# Nanobody mutations at the interface with an Oscillospiraceae transcriptional repressor

The target was a transcriptional repressor from Oscillospiraceae.

Target sequence: MKYSRQRELIYQTVLHNPIHPSADTVHALVRTQEPNISLGTVYRNLNLLADQGKLLRIRVPNGSDRFDGWTEGHTHILCTHCGQVFDIPFQDLPGLEKQIHGIPDFTVTGYQLLVEGVCGNCMDNQDKKA

Starting nanobody (VHH), numbered sequentially along the chain: EVQLLESGGGEVQPGGSLRLSCAASGFTDDDYDMHWYRQAPGKQREWVSTIKPGDLTRYAESVKGRFTISRDNAKNTLYLQMSSLRAEDTAVYYCARGYGPSSLLKVWGQGTLVTVKP

All structures and changes in binding described here were predicted computationally, not measured.

## CDR2 and the surface around target W70

Trial 1 introduced R58F, with which the binder was predicted to fall far short of the starting design, the initial incumbent. Binder R58, in CDR2, had rested against target W70. Phenylalanine can also stack on tryptophan, but the variant could not be placed reliably on the target, suggesting that a ring was no substitute for arginine's reach or charge.

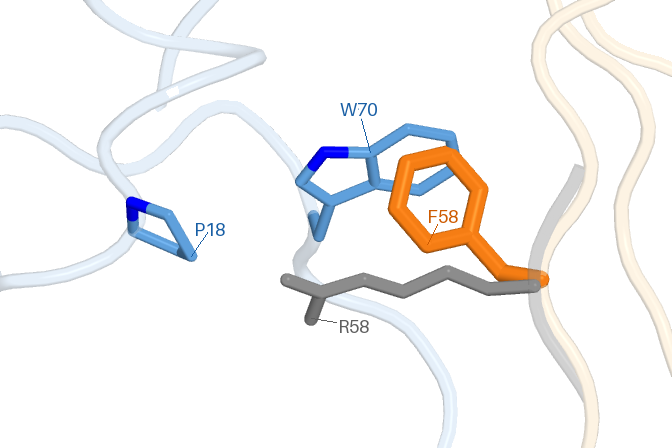
R58F overlaid on the earlier pose, with the old side chain in gray, the new one in orange and target P18 and W70 in blue. In every panel, a dashed line is a polar contact in that particular model; only those that persist from model to model count as bonds in the text.

In trial 2, K52F greatly weakened the modelled association relative to the incumbent. Binder K52, also in CDR2, had packed against target L15 and W70 and hydrogen-bonded to the backbone of target G69. Phenylalanine cannot donate that bond, which may be why no dependable complex emerged.

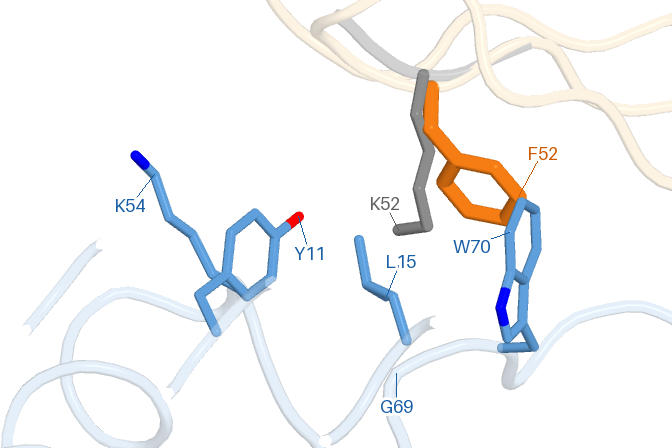
K52F overlaid on the earlier pose, with target Y11, L15, K54, G69 and W70.

The R58V variant of trial 3 was expected to be much less able to bind the target. Its position on the target was uncertain, and a short, branched valine probably could not cover target W70 as arginine had.

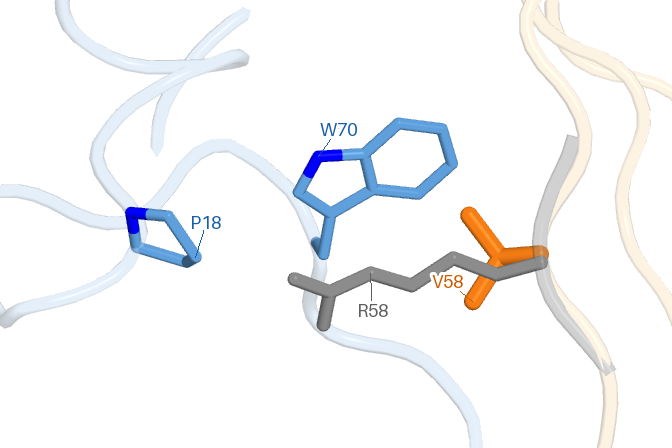
R58V overlaid on the earlier pose, beside target P18 and W70.

With K52L in trial 4, computed binding was far weaker than for the incumbent, and no clear binding mode was found. Leucine offered aliphatic surface for target L15 and W70 but no donor for the G69 backbone, so hydrophobic character alone seemed insufficient.

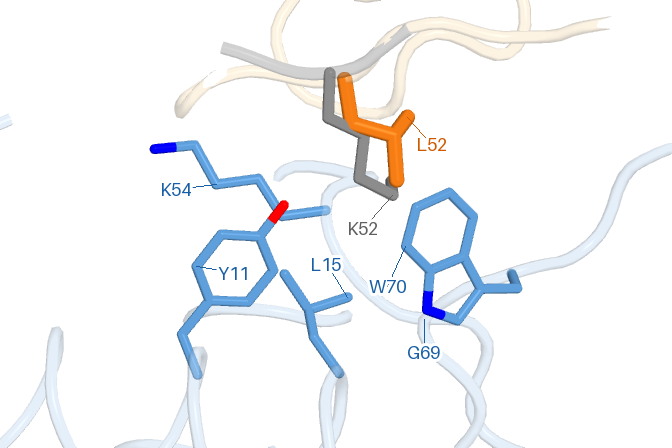
K52L overlaid on the earlier pose, with target Y11, L15, K54, G69 and W70.

## CDR3 and CDR2 at the margins of the interface

With P101S in trial 5, the binder was predicted to outbind the incumbent. In CDR3, proline had grazed target Q52 and G53, and serine made similarly light contact with target A50 and G53. The pose shifted, however, bringing binder T50 against target W70 and letting binder S102 hydrogen-bond to the backbone of target T109. Releasing proline's backbone constraint may have allowed this reseating. The variant became the incumbent.

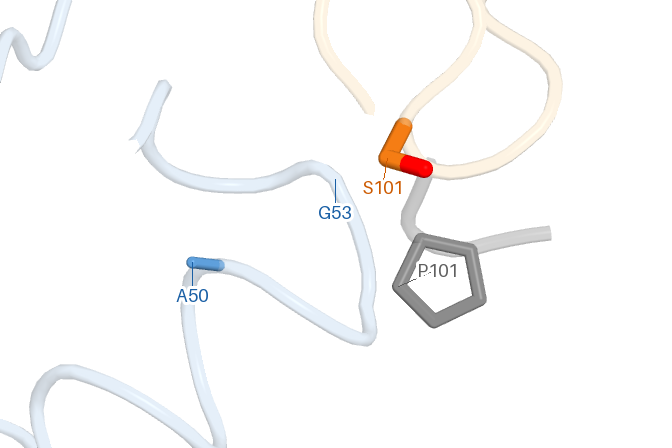
P101S near target A50 and G53, with the old binder overlaid on the new pose.

In trial 6, T57M left the predicted association essentially unaltered. Both side chains at this CDR2 position only skimmed target W70, so methionine's added hydrophobic surface apparently went unused. The mutation was not kept.

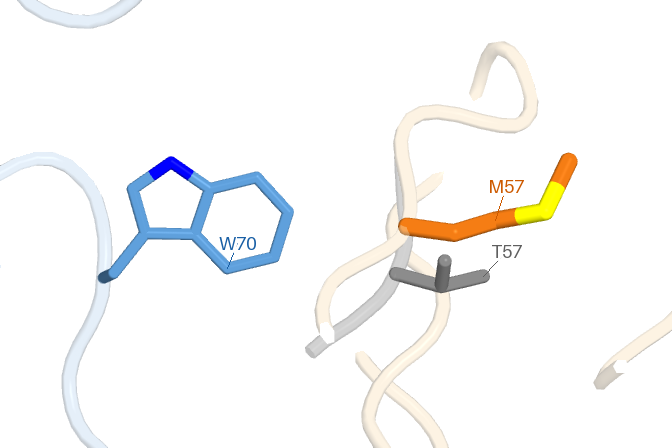
T57M beside target W70.

## CDR1 and CDR2 facing target K54 and the G69–E72 loop

The D33L variant of trial 7 was predicted to be far less able to bind, and it had no well-defined placement. Binder D33, in CDR1, had made only marginal contact with target Y11 and T71, too little to explain so large a loss.

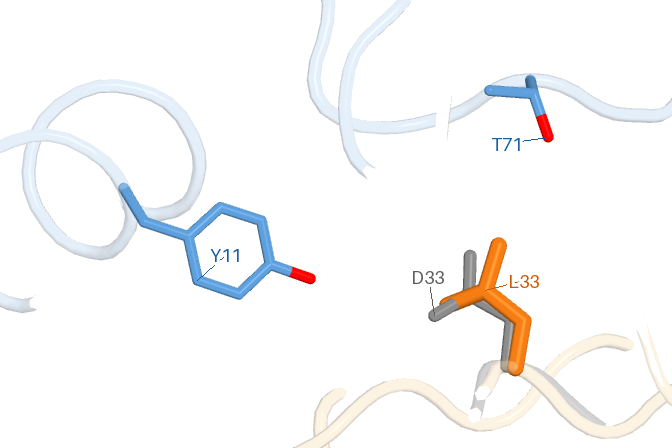
D33L overlaid on the earlier pose, near target Y11 and T71.

With R58V repeated on the P101S background in trial 8, modelled binding was again far weaker than for the incumbent. Binder R58 had still lain against target W70, and valine again gave no credible complex. The shift in pose had evidently not made the long side chain dispensable.

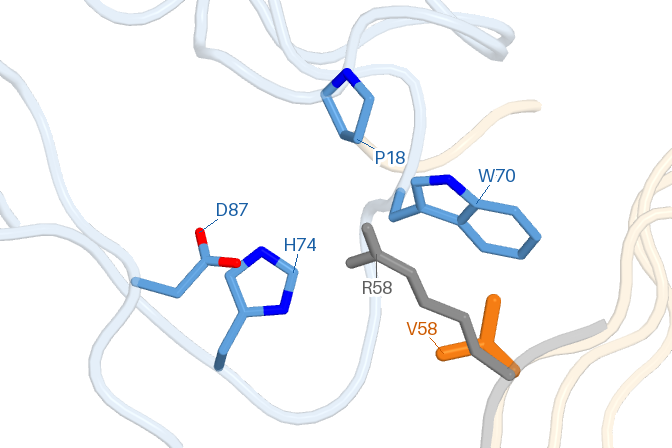
R58V overlaid on the earlier pose, with target P18, W70, H74 and D87.

Carrying D31V in trial 9, the binder was predicted to underperform the incumbent by a wide margin, and its orientation was unresolved. Binder D31, in CDR1, had only brushed target K54. A lost attraction between opposite charges is possible, although no salt bridge had been seen.

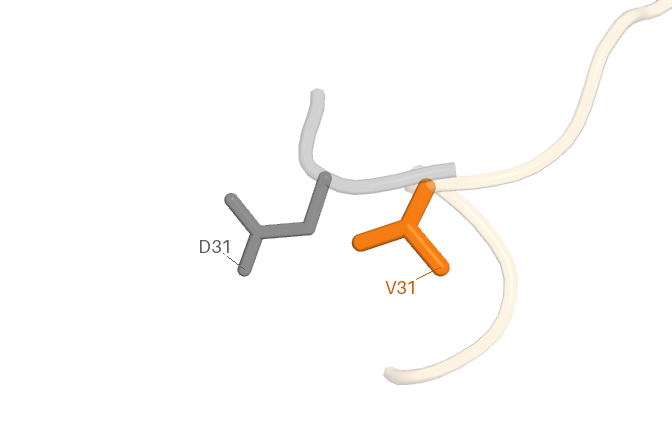
D31V, with no target residue close enough to be drawn.

In trial 10, H35R sharply weakened the computed association. Binder H35, in CDR1, had packed against target E72. Arginine might have paired with that glutamate, yet no reliable arrangement resulted. It may have been too long for a site where, in the starting design, binder Y37 and K106 already engaged the same residue.

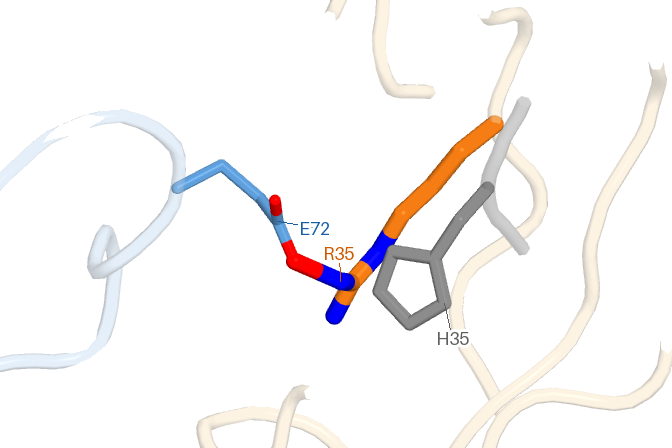
H35R beside target E72.

The K52S variant of trial 11 was expected to bind far less well, and it could not be docked with confidence. Serine can donate a hydrogen bond, but was probably too short to reach the target G69 backbone or cover target L15 and W70. Together with K52F and K52L, this suggested a need for both lysine's long stem and its amino group.

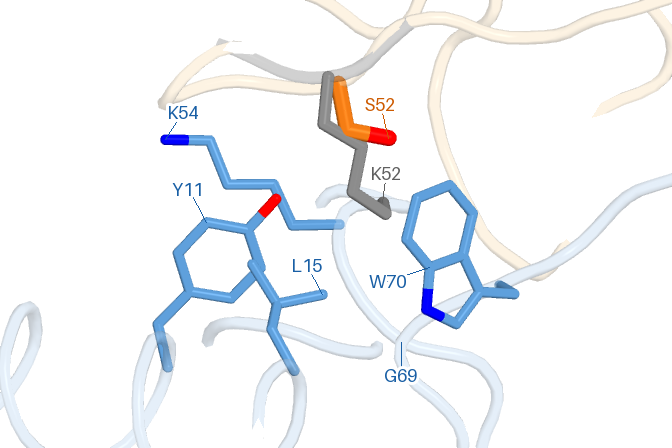
K52S overlaid on the earlier pose, with target Y11, L15, K54, G69 and W70.

With D31P in trial 12, predicted binding was weaker than for the incumbent. Proline kept the faint contact with target K54, and binder D30 gained a hydrogen bond to the backbone of target M1, but binder T50 lost its packing on target W70. That loss may have outweighed the new bond. Like the more damaging valine, proline also removed a negative charge.

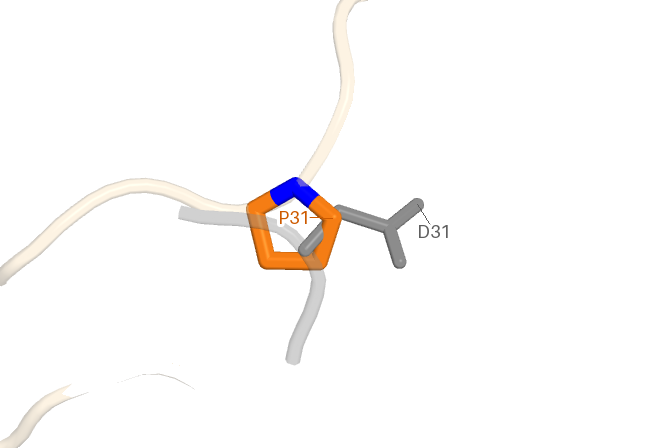
D31P, with no target residue near enough to be shown.

## CDR3 near target A50 and G53

With S101D in trial 13, the binder was predicted to fall well below the incumbent, and no trustworthy pose was obtained. The light contacts of binder S101 with target A50 and G53 did not account for this. Aspartate may have brought its charge too close to target E72, and simply replacing the original proline was evidently not enough.

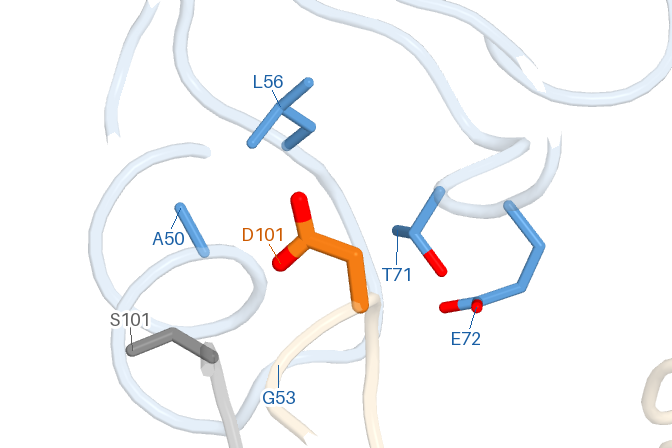
S101D overlaid on the earlier pose, with target A50, G53, L56, T71 and E72.

## CDR2 over target W70 and L15

In trial 14, R58F, now on the P101S background, greatly weakened the modelled association. Where arginine had leaned on target W70, phenylalanine again left the complex ill-defined. Neither an aromatic nor a small aliphatic residue had been able to replace binder R58 in either background.

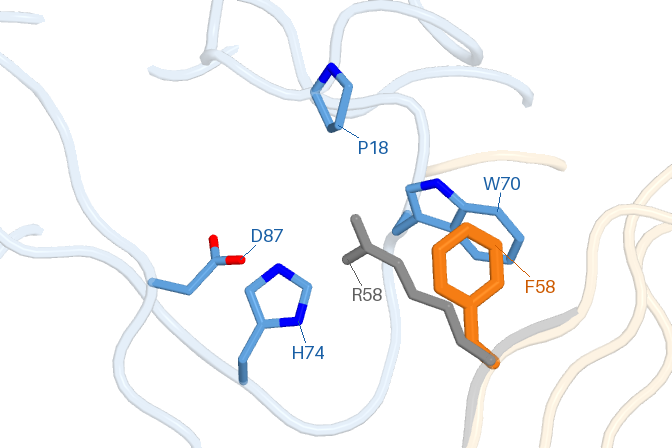
R58F overlaid on the earlier pose, with target P18, W70, H74 and D87.

The T50F variant of trial 15 was predicted to be much less able to bind, with no settled position on the target. Binder T50, in CDR2, had been in contact with target W70 since P101S. A phenyl ring probably overfilled the space that threonine had occupied.

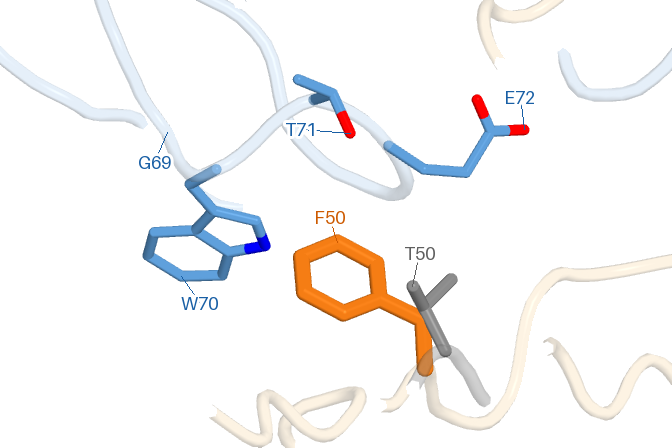
T50F with target G69, W70, T71 and E72.

With L56W in trial 16, computed binding was about the same as for the incumbent. Binder L56, in CDR2, had covered target L15 and W70, and tryptophan extended this patch to target Q12 and H16. Binder K52 also gained packing on target Y11, while binder P53 met target K54 and formed a backbone hydrogen bond to target Y11. The broader contact brought no evident advantage, and leucine was retained.

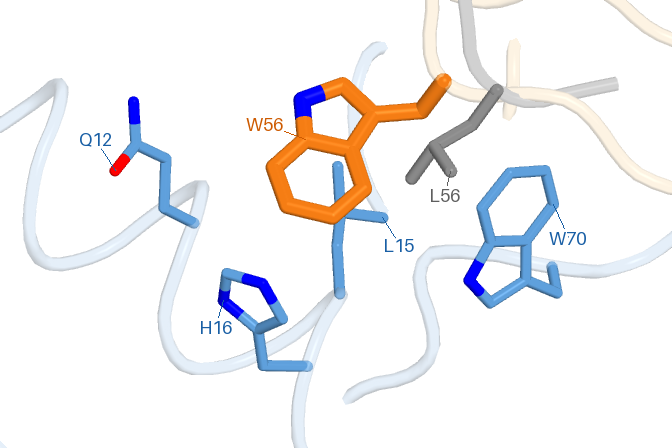
L56W with target Q12, L15, H16 and W70.

## CDR3 and the target D51–K54 segment

With L105R in trial 17, the binder was predicted to outbind the incumbent. Binder L105, in CDR3, had sat against target T109, whereas arginine hydrogen-bonded to the backbone of target D51 and Q52. These lie at the end of a helix, where exposed carbonyls generally suit a positively charged donor.

The pose shifted as well. Binder Y99 settled on target G53 and K54, and the backbone of binder G100 bonded to target T71. Binder S102 lost its bond to target T109, and binder L104 left target G110 and Y111. This exchange of contact surfaces appeared favorable, and L105R joined P101S in the incumbent.

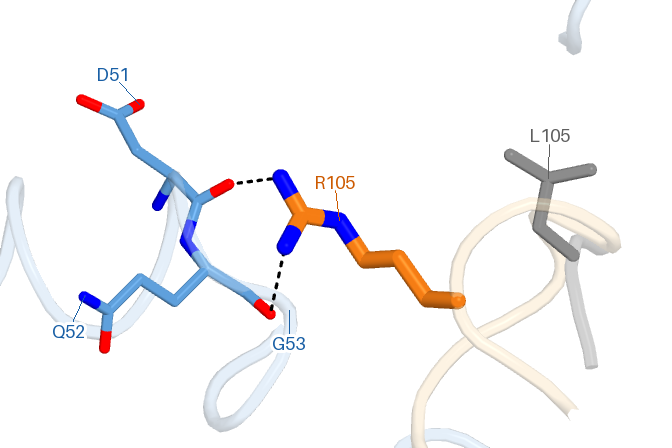
L105R near target D51, Q52 and G53, with the old binder overlaid on the new pose.

In trial 18, G100N strengthened the predicted association relative to the incumbent. The backbone of binder G100, in CDR3, had hydrogen-bonded to target T71 and E72, whereas asparagine merely grazed target G53. The pose moved again, and binder S101 came to rest on target Q52. The contacts alone did not explain the gain, although replacing a flexible glycine may have favored a better loop shape. The mutation was kept.

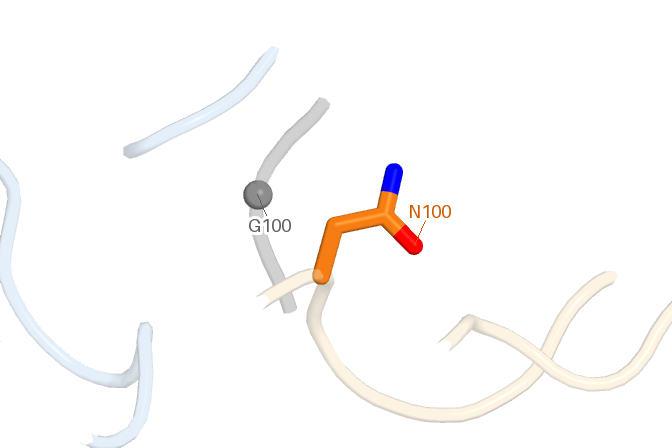
G100N with the old binder overlaid on the new pose and no target residue close enough to be drawn.

## The interface as a whole

The best design combined P101S, L105R and G100N, all in CDR3. It was predicted to bind far better than the starting nanobody, and its interface was modelled with confidence.

Final sequence: EVQLLESGGGEVQPGGSLRLSCAASGFTDDDYDMHWYRQAPGKQREWVSTIKPGDLTRYAESVKGRFTISRDNAKNTLYLQMSSLRAEDTAVYYCARGYNSSSLRKVWGQGTLVTVKP

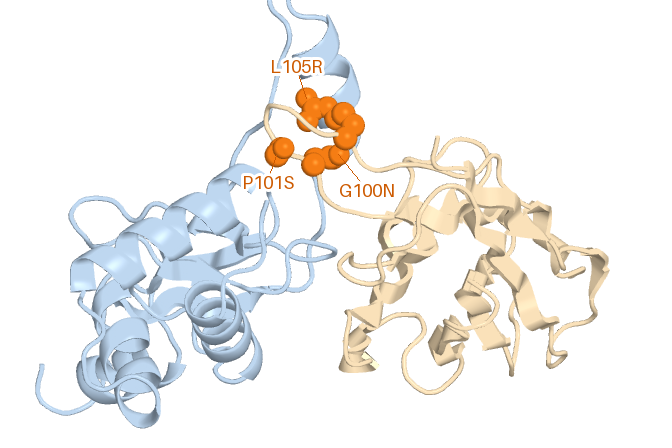
The final complex, with the target in pale blue, the binder in pale orange and the side chains that differ from the start as orange spheres.

The predictions favored a binder built around target W70 and E72. Binder T50, K52, L56 and R58 surrounded target W70. Position 50 seemed to need a small side chain, while position 56 accepted either leucine or tryptophan. Positions 52 and 58 favored long, basic residues that could both pack and make polar contacts. In the final model, binder K52 hydrogen-bonded to target Y11 and the G69 backbone, and binder R58 formed a salt bridge with target D87.

Target E72 was held by packing from binder H35 and W47, a hydrogen bond from binder Y37 and a salt bridge with binder K106. Binder framework residues Q44 and W47 also reached target P94 and Q91, respectively. Of this group, only H35 was tested by mutation.

In CDR3, the predictions favored small, neutral polar residues at 100 and 101 and arginine at 105, with binder Y99 and S101 lying against target Q52–K54. The hydrogen bonds first made by binder R105 were not among the final contacts, so the benefit may have lain partly in how the loop was seated.

The predictions disfavored hydrophobic or shorter replacements for binder K52 and R58, bulkier residues at 35 and 50, loss of the aspartates at 31 and 33, and a negative charge at 101. Added hydrophobic bulk at 56 or 57 was tolerated but brought no predicted gain.